Researcher: The target is the bacterial 3-isopropylmalate dehydratase small subunit.
Target sequence: MMKGKAHCYPRDHINTDEIIPARYLNMDQERELAAHAMEDIDKTFVKKVNEGDFIVAGEDFGCGSSREHAVWALRGAGIRAVIAGSFARIFYRNCINNGFLAVECPEAVQKVHTGDSLTIDVKSGKILNETKQESYTFTPVPDFALQILESGGLMKTIIQKVKA
Starting antibody Fv, each chain numbered sequentially: VH: QVHLQQSGAELLRPGTSVKMSCKASGYTFTDHFIGWTKQRPGHGLEWIGDIFPEEGFINYNEKFKGKATLTADKSSSTAYMQFSSLTSEDSAIYYCARIGILEKGTFAMDYWGQGTSVTVSS VL: DIILTQDELSNPVTSGESVSISCRSSKSLLPLPGRSTLNWFLQRPGQSPQLLIYLISKRFSGVSDRFSGSGSGTDFTLEISRVKAEDVGVYYCQQDNNSPSTFGGGTKLEIK

Folding the sequences together gives this model.
């Protein structure tokens, strides 16, 4: 169960240069890239986003170049998942490889507004909009992607137990 | 010449509400958050919340959630803060401030209004 | 909530001297994207606060180079060289690293 606020950019074809401008690509630390996430779309993005929040976007999110910097920038800014009508294939693969959730849900794109409080249940394929008292169903994440997500969460749990 | 003009002093009774205004000029109102702070006499400053007028997006200090209501009117370039169920503890000077976008994508309260004095007396 | 502690100055300052104002944080303030980490404000008597320093050490536009900020982790300092009458007021530090943003209690600067 993932909880956070939505940040809506309901435009189709938001490309990787818009997610992280090419002028920052010689940065290879996630924190450095995160300071400029979405900068050319919304210069206030990093102030709005809190840890665990979501992006909601239109069709073909992450189109353009195949650079992983786009995923790193979003994750570093505190985004837990992107909800979109669809994703560019290579961007979707980069999300999976980095343990970053990408959710296809056209209904949510049409109905969710910036500031809405969302709860995503990845196993059941449901998004609860707590603000609007609505629920949307999305295509369940493939089992291999779930295993990668759970391994990322499992690794954090193991580290926390060792430190306790 | 960024300027924030706040509404005048208020003298109010307990249990009532107040709505104060913050009119912005000298910049594009919808490009910046407006933040609100509380200053009691002899005390420090306390952050209440901020609002992004373009979308109506709001961050509240949890302490003031349900007590303060932030709004903005884009057509008049004016931000508002309403306090409900006033008590003597709400007697303070309330400031609005523009949240500037500074070097390295950094945000800070760069220009402040003159303050609105609120006095709640029985 | 992060508590910022500011010490009182022990004595009024002589005009032309330098003064250091401290701000200690209850938790380490690590730089975060889009966060200023620690800011400094001056509130002159009868006026609203004005921004002096942001991002620990960056002077805001129009602020005299007599003001400088430094520090990291839990310990931060505002230095004022060649103190003038116009510097009289209360100095506040503010963290914007963790929600809610919080301010220090203020340090009053007086001149003999």
């Amino acid at each position: 169960m993932m909880k956070g606020k939505a940040h809506c950019y309901p435009r189709d074809h938001i490309n990787t240069d818009e997610i992280i401008p090419a002028r920052y690509l010689n940065m290879d630390q996630e924190r450095e890239l995160a300071a400029h996430a979405m900068e050319d779309i919304d210069k206030t993005f990093v102030k709005k986003v809190n840890e665990g929040d979501f992006i909601v976007a239109g069709e073909d999110f992450g189109c353009g170049s195949s650079r992983e910097h786009a995923v790193w920038a979003l994750r570093g800014a505190g985004i837990r998942a992107v909800i979109a009508g669809s994703f560019a294939r290579i961007f979707y693969r980069n999300c999976i490889n980095n343990g970053f959730l990408a959710v296809e849900c056209p209904e949510a794109v049409q109905k969710v507004h910036t500031g809405d409080s969302l709860t995503i249940d990845v196993k059941s394929g449901k998004i609860l909009n707590e603000t609007k008292q609505e629920s949307y169903t999305f295509t369940p994440v493939p089992d291999f992607a779930l295993q990668i997500l759970e391994s990322g969460g499992l690794m954090k749990t193991i580290i926390q137990k060792v430190k306790a | 010449q960024v300027h924030l003009q706040q509404s005048g002093a208020e003298l109010l009774r307990p249990g009532t509400s107040v709505k104060m205004s913050c009119k912005a000029s000298g910049y594009t109102f919808t490009d910046h958050f407006i933040g609100w702070t509380k200053q009691r006499p002899g005390h420090g400053l306390e952050w209440i919340g901020d609002i992004f007028p373009e979308e109506g997006f709001i961050n509240y200090n949890e302490k003031f959630k349900g007590k303060a209501t932030l709004t903005a009117d884009k057509s008049s370039s004016t931000a508002y803060m309403q306090f409900s169920s006033l008590t003597s503890e709400d007697s303070a000077i309330y400031y609005c401030a523009r949240i500037g976008i500074l070097e390295k994508g950094t945000f800070a309260m760069d220009y402040w209004g003159q303050g609105t004095s609120v006095t709640v007396s029985s | 909530d992060i508590i910022l502690t500011q010490d009182e100055l022990s004595n009024p300052v002589t005009s032309g001297e330098s003064v250091s104002i401290s701000c200690r944080s209850s938790k380490s303030l690590l730089p975060l994207p889009g966060r200023s980490t620690l800011n400094w404000f001056l509130q002159r008597p009868g006026q609203s606060p004005q921004l002096l320093i942001y991002l620990i050490s960056k002077r805001f536009s129009g602020v005299s180079d007599r003001f400088s900020g430094s520090g990291s982790g839990t310990d931060f300092t505002l230095e004022i060289s060649r103190v003038k009458a116009e510097d009289v007021g209360v100095y506040y530090c503010q963290q914007d690293n963790n929600s809610p943003s919080t301010f220090g209690g203020g340090t009053k600067l007086e001149i003999k």
All structures and binding effects discussed here are computed by a structure prediction model; none is a laboratory measurement. The first variant makes one change, light-chain p.Gly34Ala in CDR-L1. How does it compare with the parent?

Modeller: It is a better predicted binder, so Ala34 is carried forward. Gly34 only grazes target Val46, whereas Ala34 packs against it. The added methyl group probably supplies a little nonpolar contact. Elsewhere, the backbone of heavy-chain Ile58 gains a hydrogen bond to target Lys5, and heavy-chain Lys104 packs on target Glu39, though near the like-charged Arg23.

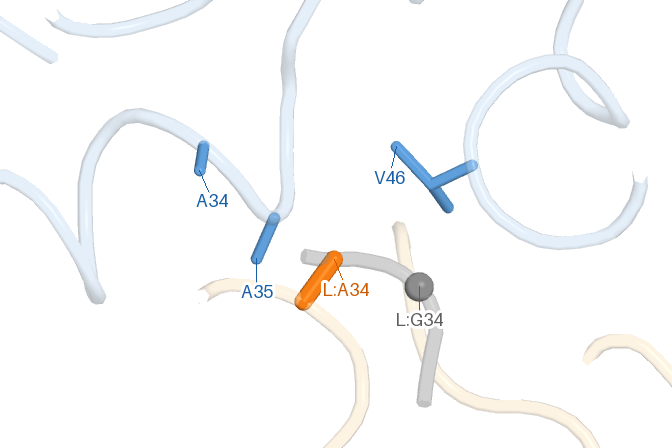
Light-chain p.Gly34Ala, with the old side chain gray, the new one orange, and target Ala34, Ala35 and Val46 blue. The close-ups each come from a single predicted structure, whose polar contacts are dashed; the description keeps to bonds found in a majority of the models.

Researcher: Next, two CDR-H2 changes together: heavy-chain p.Phe52Leu and p.Phe57Gln. What happens?

Modeller: Predicted affinity decreases sharply, and the parent stays. Phe52 packs on target Thr44 and Lys48, while Phe57 covers His7, Lys48, Thr114 and Gly115. With Leu52 and Gln57, the model finds no reliable placement. Losing two aromatic surfaces at once is a likely reason, but the pair doesn't show which loss matters more.

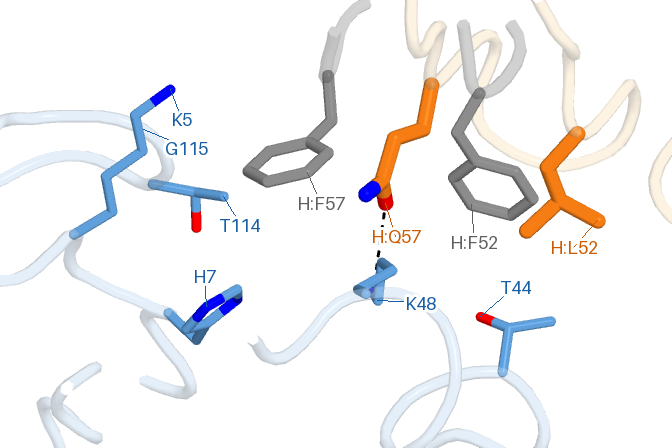
Heavy-chain p.Phe57Gln and p.Phe52Leu, shown with target Lys5, His7, Thr44, Lys48, Thr114 and Gly115.

Researcher: What if the aromatic rings stay but gain hydroxyls: heavy-chain p.Phe52Tyr in CDR-H2 with p.Phe107Tyr in CDR-H3?

Modeller: Predicted affinity is about unchanged, so the parent remains. Tyr52 still packs on target Thr44 but lets go of Lys48. Tyr107 keeps Lys47 but loses Thr44 and Val46. Keeping both rings may explain why the complex tolerates the thinner contacts.

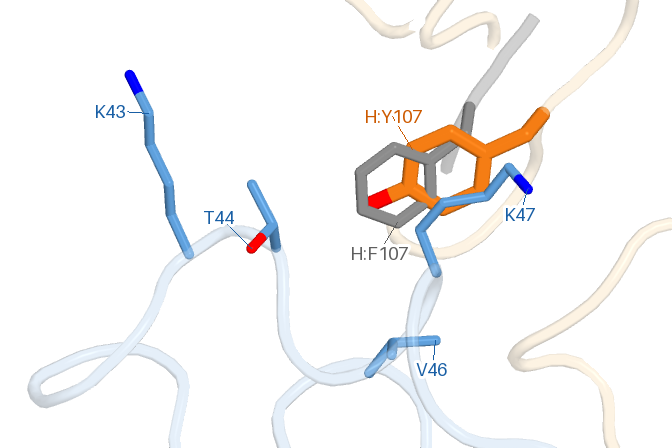
Heavy-chain p.Phe107Tyr beside target Lys43, Thr44, Val46 and Lys47.

Researcher: Now charge at two sites: heavy-chain p.Asn59Asp in CDR-H2 and p.Phe107Arg in CDR-H3.

Modeller: This variant is predicted to destabilize the complex severely, and neither change is kept. Asn59 only brushes target Lys5, Lys47, Lys48 and Asn50, while Phe107 packs on Thr44, Val46 and Lys47. Neither replacement settles into a dependable pose. An acid at 59 ought to suit those lysines, so charge at that site doesn't explain the failure, and the pair doesn't reveal which change is to blame.

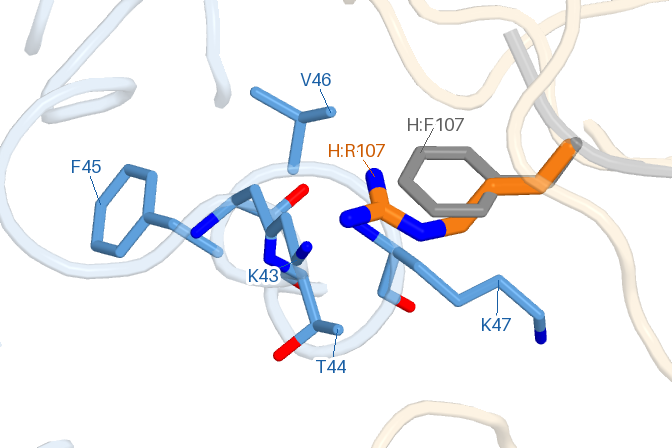
Heavy-chain p.Phe107Arg, laid onto the earlier design's pose, with target Lys43, Thr44, Phe45, Val46 and Lys47.

Researcher: Consider heavy-chain p.Phe52Tyr again, this time with light-chain p.Ser99Asn in CDR-L3.

Modeller: A better predicted binder results, and both changes join the parent. Tyr52 again packs on target Thr44 and gives up Lys48. Asn99, like Ser99, merely skims target Asn50. The clearer gains lie elsewhere: heavy-chain Asp31 forms a salt bridge with target Lys43, and light-chain Leu32 packs on target Arg31. The direct contacts don't explain the improvement or assign it to either change.

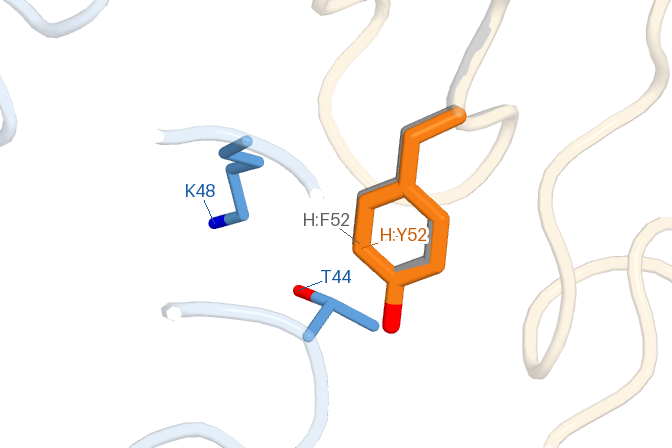
Heavy-chain p.Phe52Tyr beside target Thr44 and Lys48.

Researcher: With those in place, how does heavy-chain p.Asn59Phe fare alongside light-chain p.Pro33Gln in CDR-L1?

Modeller: Predicted affinity falls heavily, so the parent is unchanged. Asn59 now hydrogen-bonds to target Asn50, and Phe59 cannot make that bond through its side chain. Light-chain Pro33 has no lasting target contact to lose. The variant has no trustworthy pose, so the separate effects of Phe59 and Gln33 stay unresolved.

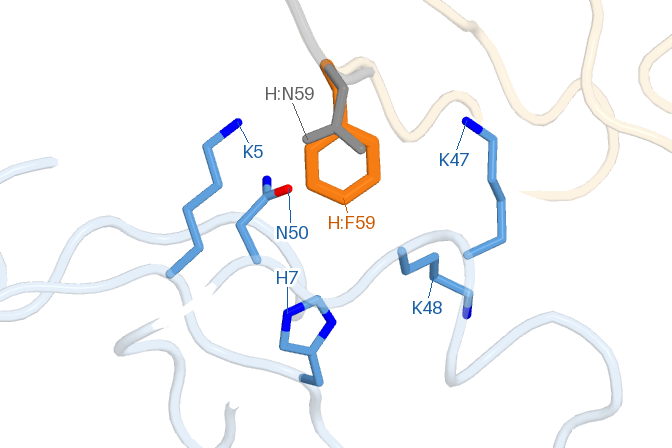
Heavy-chain p.Asn59Phe, laid onto the earlier design's pose, with target Lys5, His7, Lys47, Lys48 and Asn50.

Researcher: Two CDR-H2 acids change next: heavy-chain p.Asp50Leu and p.Glu55Asp.

Modeller: Together they are predicted to stabilize the complex, and both are carried forward. Leu50 trades Asp50's salt bridge with target Lys47 for packing on the same residue. Asp55 keeps the salt bridge to target Lys48 but is no longer close to the like-charged Asp42, perhaps because its side chain is shorter. Tyr52 regains Lys48, and light-chain Asn99 now hydrogen-bonds to target Asn50. Which change helps more is not separated.

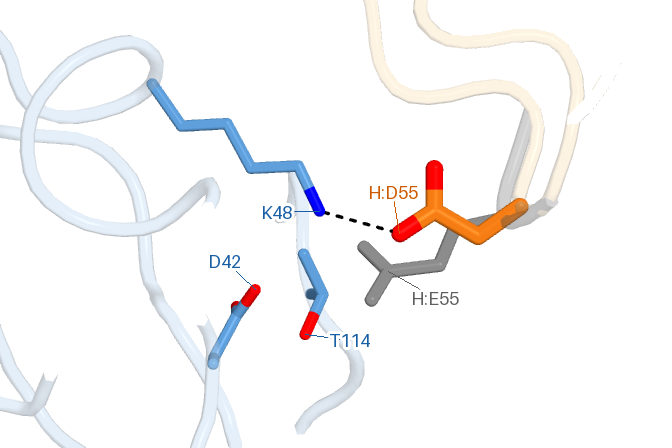
Heavy-chain p.Glu55Asp near target Asp42, Lys48 and Thr114.

Researcher: What follows from heavy-chain p.Leu50Gly plus p.Asn59Phe?

Modeller: A far poorer predicted binder, so the parent stands. Gly50 loses the packing on target Lys47, as expected without a side chain. Phe59 does pack on Lys47, but Asn59's hydrogen bonds to target Asn50 and the Lys48 backbone disappear. The drop can't be pinned on one site.

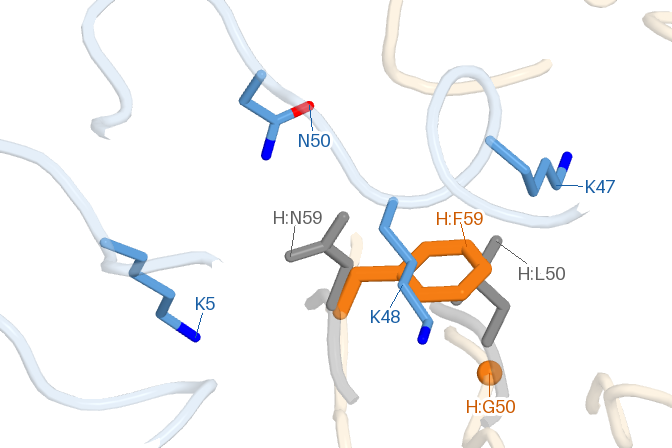
Heavy-chain p.Asn59Phe and p.Leu50Gly with target Lys5, Lys47, Lys48 and Asn50.

Researcher: On the light chain, try p.Ser36Gly in CDR-L1 with p.Asn99Ala in CDR-L3.

Modeller: Predicted affinity barely moves, and neither change is adopted. Residue 36 has no steady target contact before or after. Ala99 gives up the hydrogen bond to target Asn50, but light-chain Pro33, Ala34 and Arg35 pick up contacts with target Ala35, Val46 and the Val49 backbone. Those gains may offset the loss.

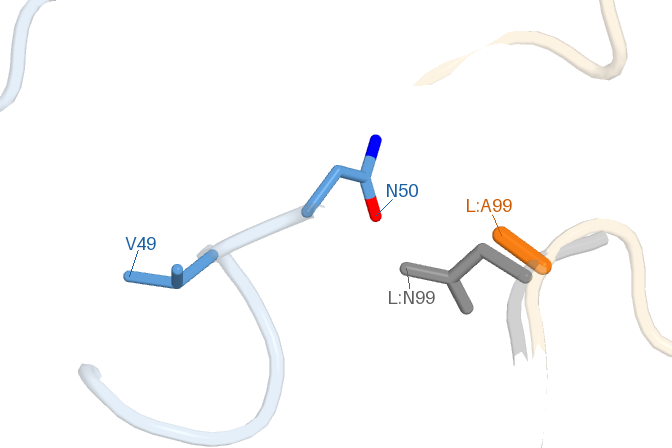
Light-chain p.Asn99Ala beside target Val49 and Asn50.

Researcher: Back in CDR-H2, how about heavy-chain p.Leu50Val and p.Phe57Arg?

Modeller: Predicted affinity decreases dramatically; the parent stays. Leu50 packs on target Lys47, and Phe57 on His7 and Lys48. Once both are replaced, no pose can be relied on. Arg57 removes an aromatic ring, as Gln57 did in its own failed pair, so that loss is a plausible cause, though Val50 may contribute.

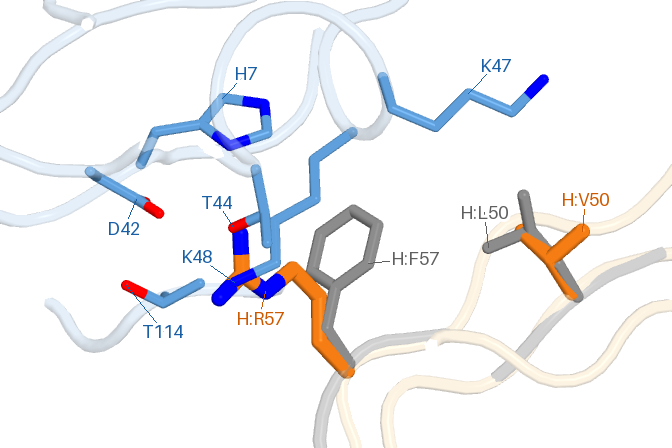
Heavy-chain p.Phe57Arg and p.Leu50Val, laid onto the earlier design's pose, with target His7, Asp42, Thr44, Lys47, Lys48 and Thr114.

Researcher: And two basic residues, heavy-chain p.Leu50Arg with p.Phe107Lys?

Modeller: The prediction is roughly level with the parent, which is retained. The binder shifts on the target. Arg50 hydrogen-bonds to the Lys48 backbone, while Lys107 bonds to the backbones of Lys47 and Val49 and still packs on Lys47. These polar contacts may compensate for lost nonpolar packing.

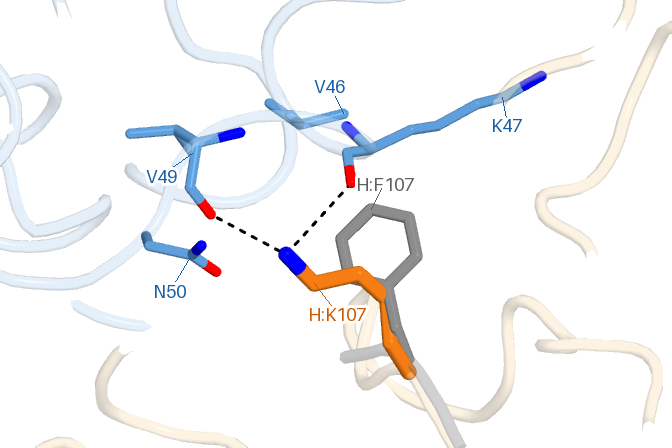
Heavy-chain p.Phe107Lys, with the old binder laid onto the new pose, beside target Val46, Lys47, Val49 and Asn50.

Researcher: Does a larger ring suit CDR-H1? The variant pairs heavy-chain p.Phe33Trp with p.Ile58Leu in CDR-H2.

Modeller: It is a much poorer predicted binder, and the parent holds. Trp33 still packs on target Thr44, Lys47 and Lys48, but Leu58 loses the backbone hydrogen bond to Lys5. Nearby, Leu50 loses Lys47 and Tyr52 loses Lys48. Trp's extra bulk could disturb these neighbours, but the contacts don't account for so large a fall.

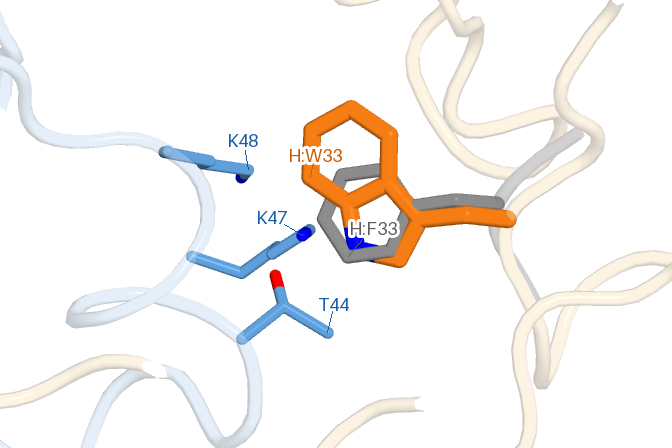
Heavy-chain p.Phe33Trp against target Thr44, Lys47 and Lys48.

Researcher: Heavy-chain p.Asn59Phe returns, now with light-chain p.Pro31Glu in CDR-L1. What is the outcome?

Modeller: This one is a better predicted binder, and both changes enter the parent. Phe59 only touches target Asn50 lightly, and Asn59's hydrogen bonds are gone. Glu31 has no steady contact, where Pro31 grazed target Arg31. Heavy-chain Asp31 regains its salt bridge with Lys43, and light-chain Pro33 packs on target Ala77, yet Leu50 and Tyr52 lose packing on Lys47 and Lys48. The contacts don't settle why the balance improves.

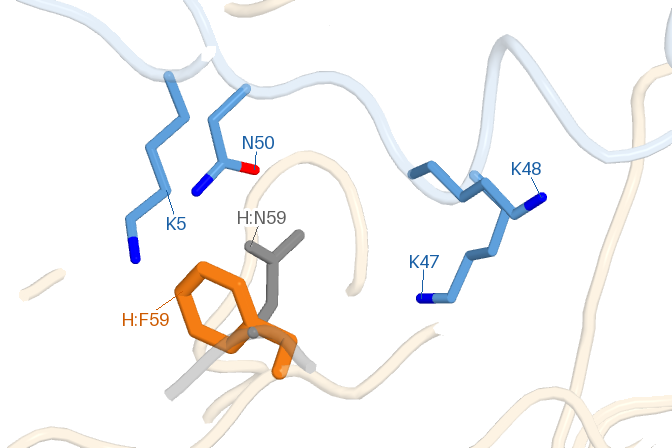
Heavy-chain p.Asn59Phe near target Lys5, Lys47, Lys48 and Asn50.

Researcher: Then a single CDR-H3 change, heavy-chain p.Lys104Arg?

Modeller: It makes little predicted difference, so Lys104 stays. Arg104 keeps the packing on target Glu39 and adds a salt bridge to it, but remains near the like-charged Arg23. That repulsion may cancel the gain.

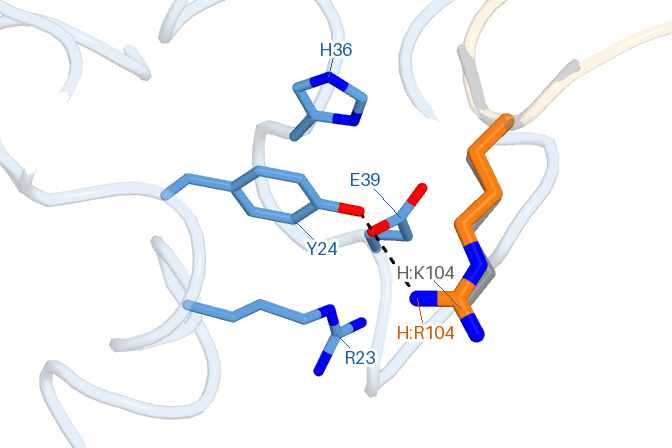
Heavy-chain p.Lys104Arg with target Arg23, Tyr24, His36 and Glu39.

Researcher: Which design ends up best, and how does it compare with the start?

Modeller: The parent from that comparison, with Lys104 retained, is the best and a far better predicted binder than the start. It carries heavy-chain p.Asp50Leu, p.Phe52Tyr, p.Glu55Asp and p.Asn59Phe, and light-chain p.Pro31Glu, p.Gly34Ala and p.Ser99Asn.
Best design: VH: QVHLQQSGAELLRPGTSVKMSCKASGYTFTDHFIGWTKQRPGHGLEWIGLIYPEDGFIFYNEKFKGKATLTADKSSSTAYMQFSSLTSEDSAIYYCARIGILEKGTFAMDYWGQGTSVTVSS VL: DIILTQDELSNPVTSGESVSISCRSSKSLLELPARSTLNWFLQRPGQSPQLLIYLISKRFSGVSDRFSGSGSGTDFTLEISRVKAEDVGVYYCQQDNNNPSTFGGGTKLEIK

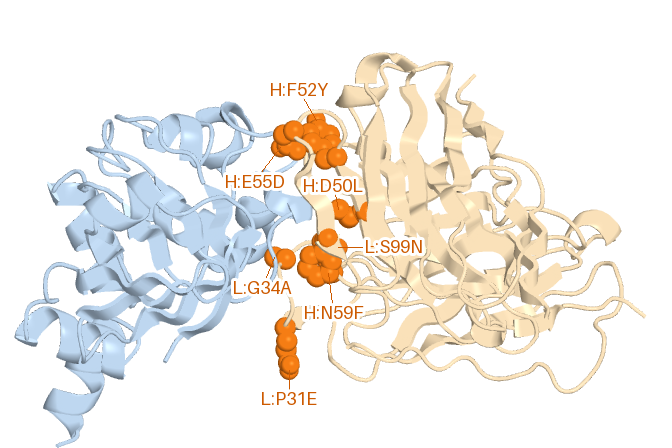
The whole final complex, with the target pale blue, the binder pale orange, and side chains that differ from the start shown as orange spheres.

Researcher: What does this target want from a binder?

Modeller: The predictions favor a heavy chain that combines aromatic rings with well-placed acids over the target's lysine-rich stretch, Lys43 to Lys48. Phe33 and Phe57 supply rings; every replacement tried at either sits in a failed pair, so keeping them is the cautious choice. Position 52 accepts Tyr. Phe107 packs well, yet Tyr or Lys there holds level in pairs, while Arg appears only in a failed one. Asp31 and Asp55 offer negative charge to Lys43 and Lys48.

At position 50, Leu is favored and Arg is tolerated in one pair, while Gly and Val appear only in failures. Phe59 depends on context: it fails in two pairs and succeeds in another. On the light chain, small, nonpolar Ala34 has the clearest support, because it was tested alone. Asn99 can hydrogen-bond to the target, but Ala99 does about as well in its pair. The main things to avoid are stripping rings from CDR-H2 and assuming that an added salt bridge, as with Arg104, must raise predicted affinity.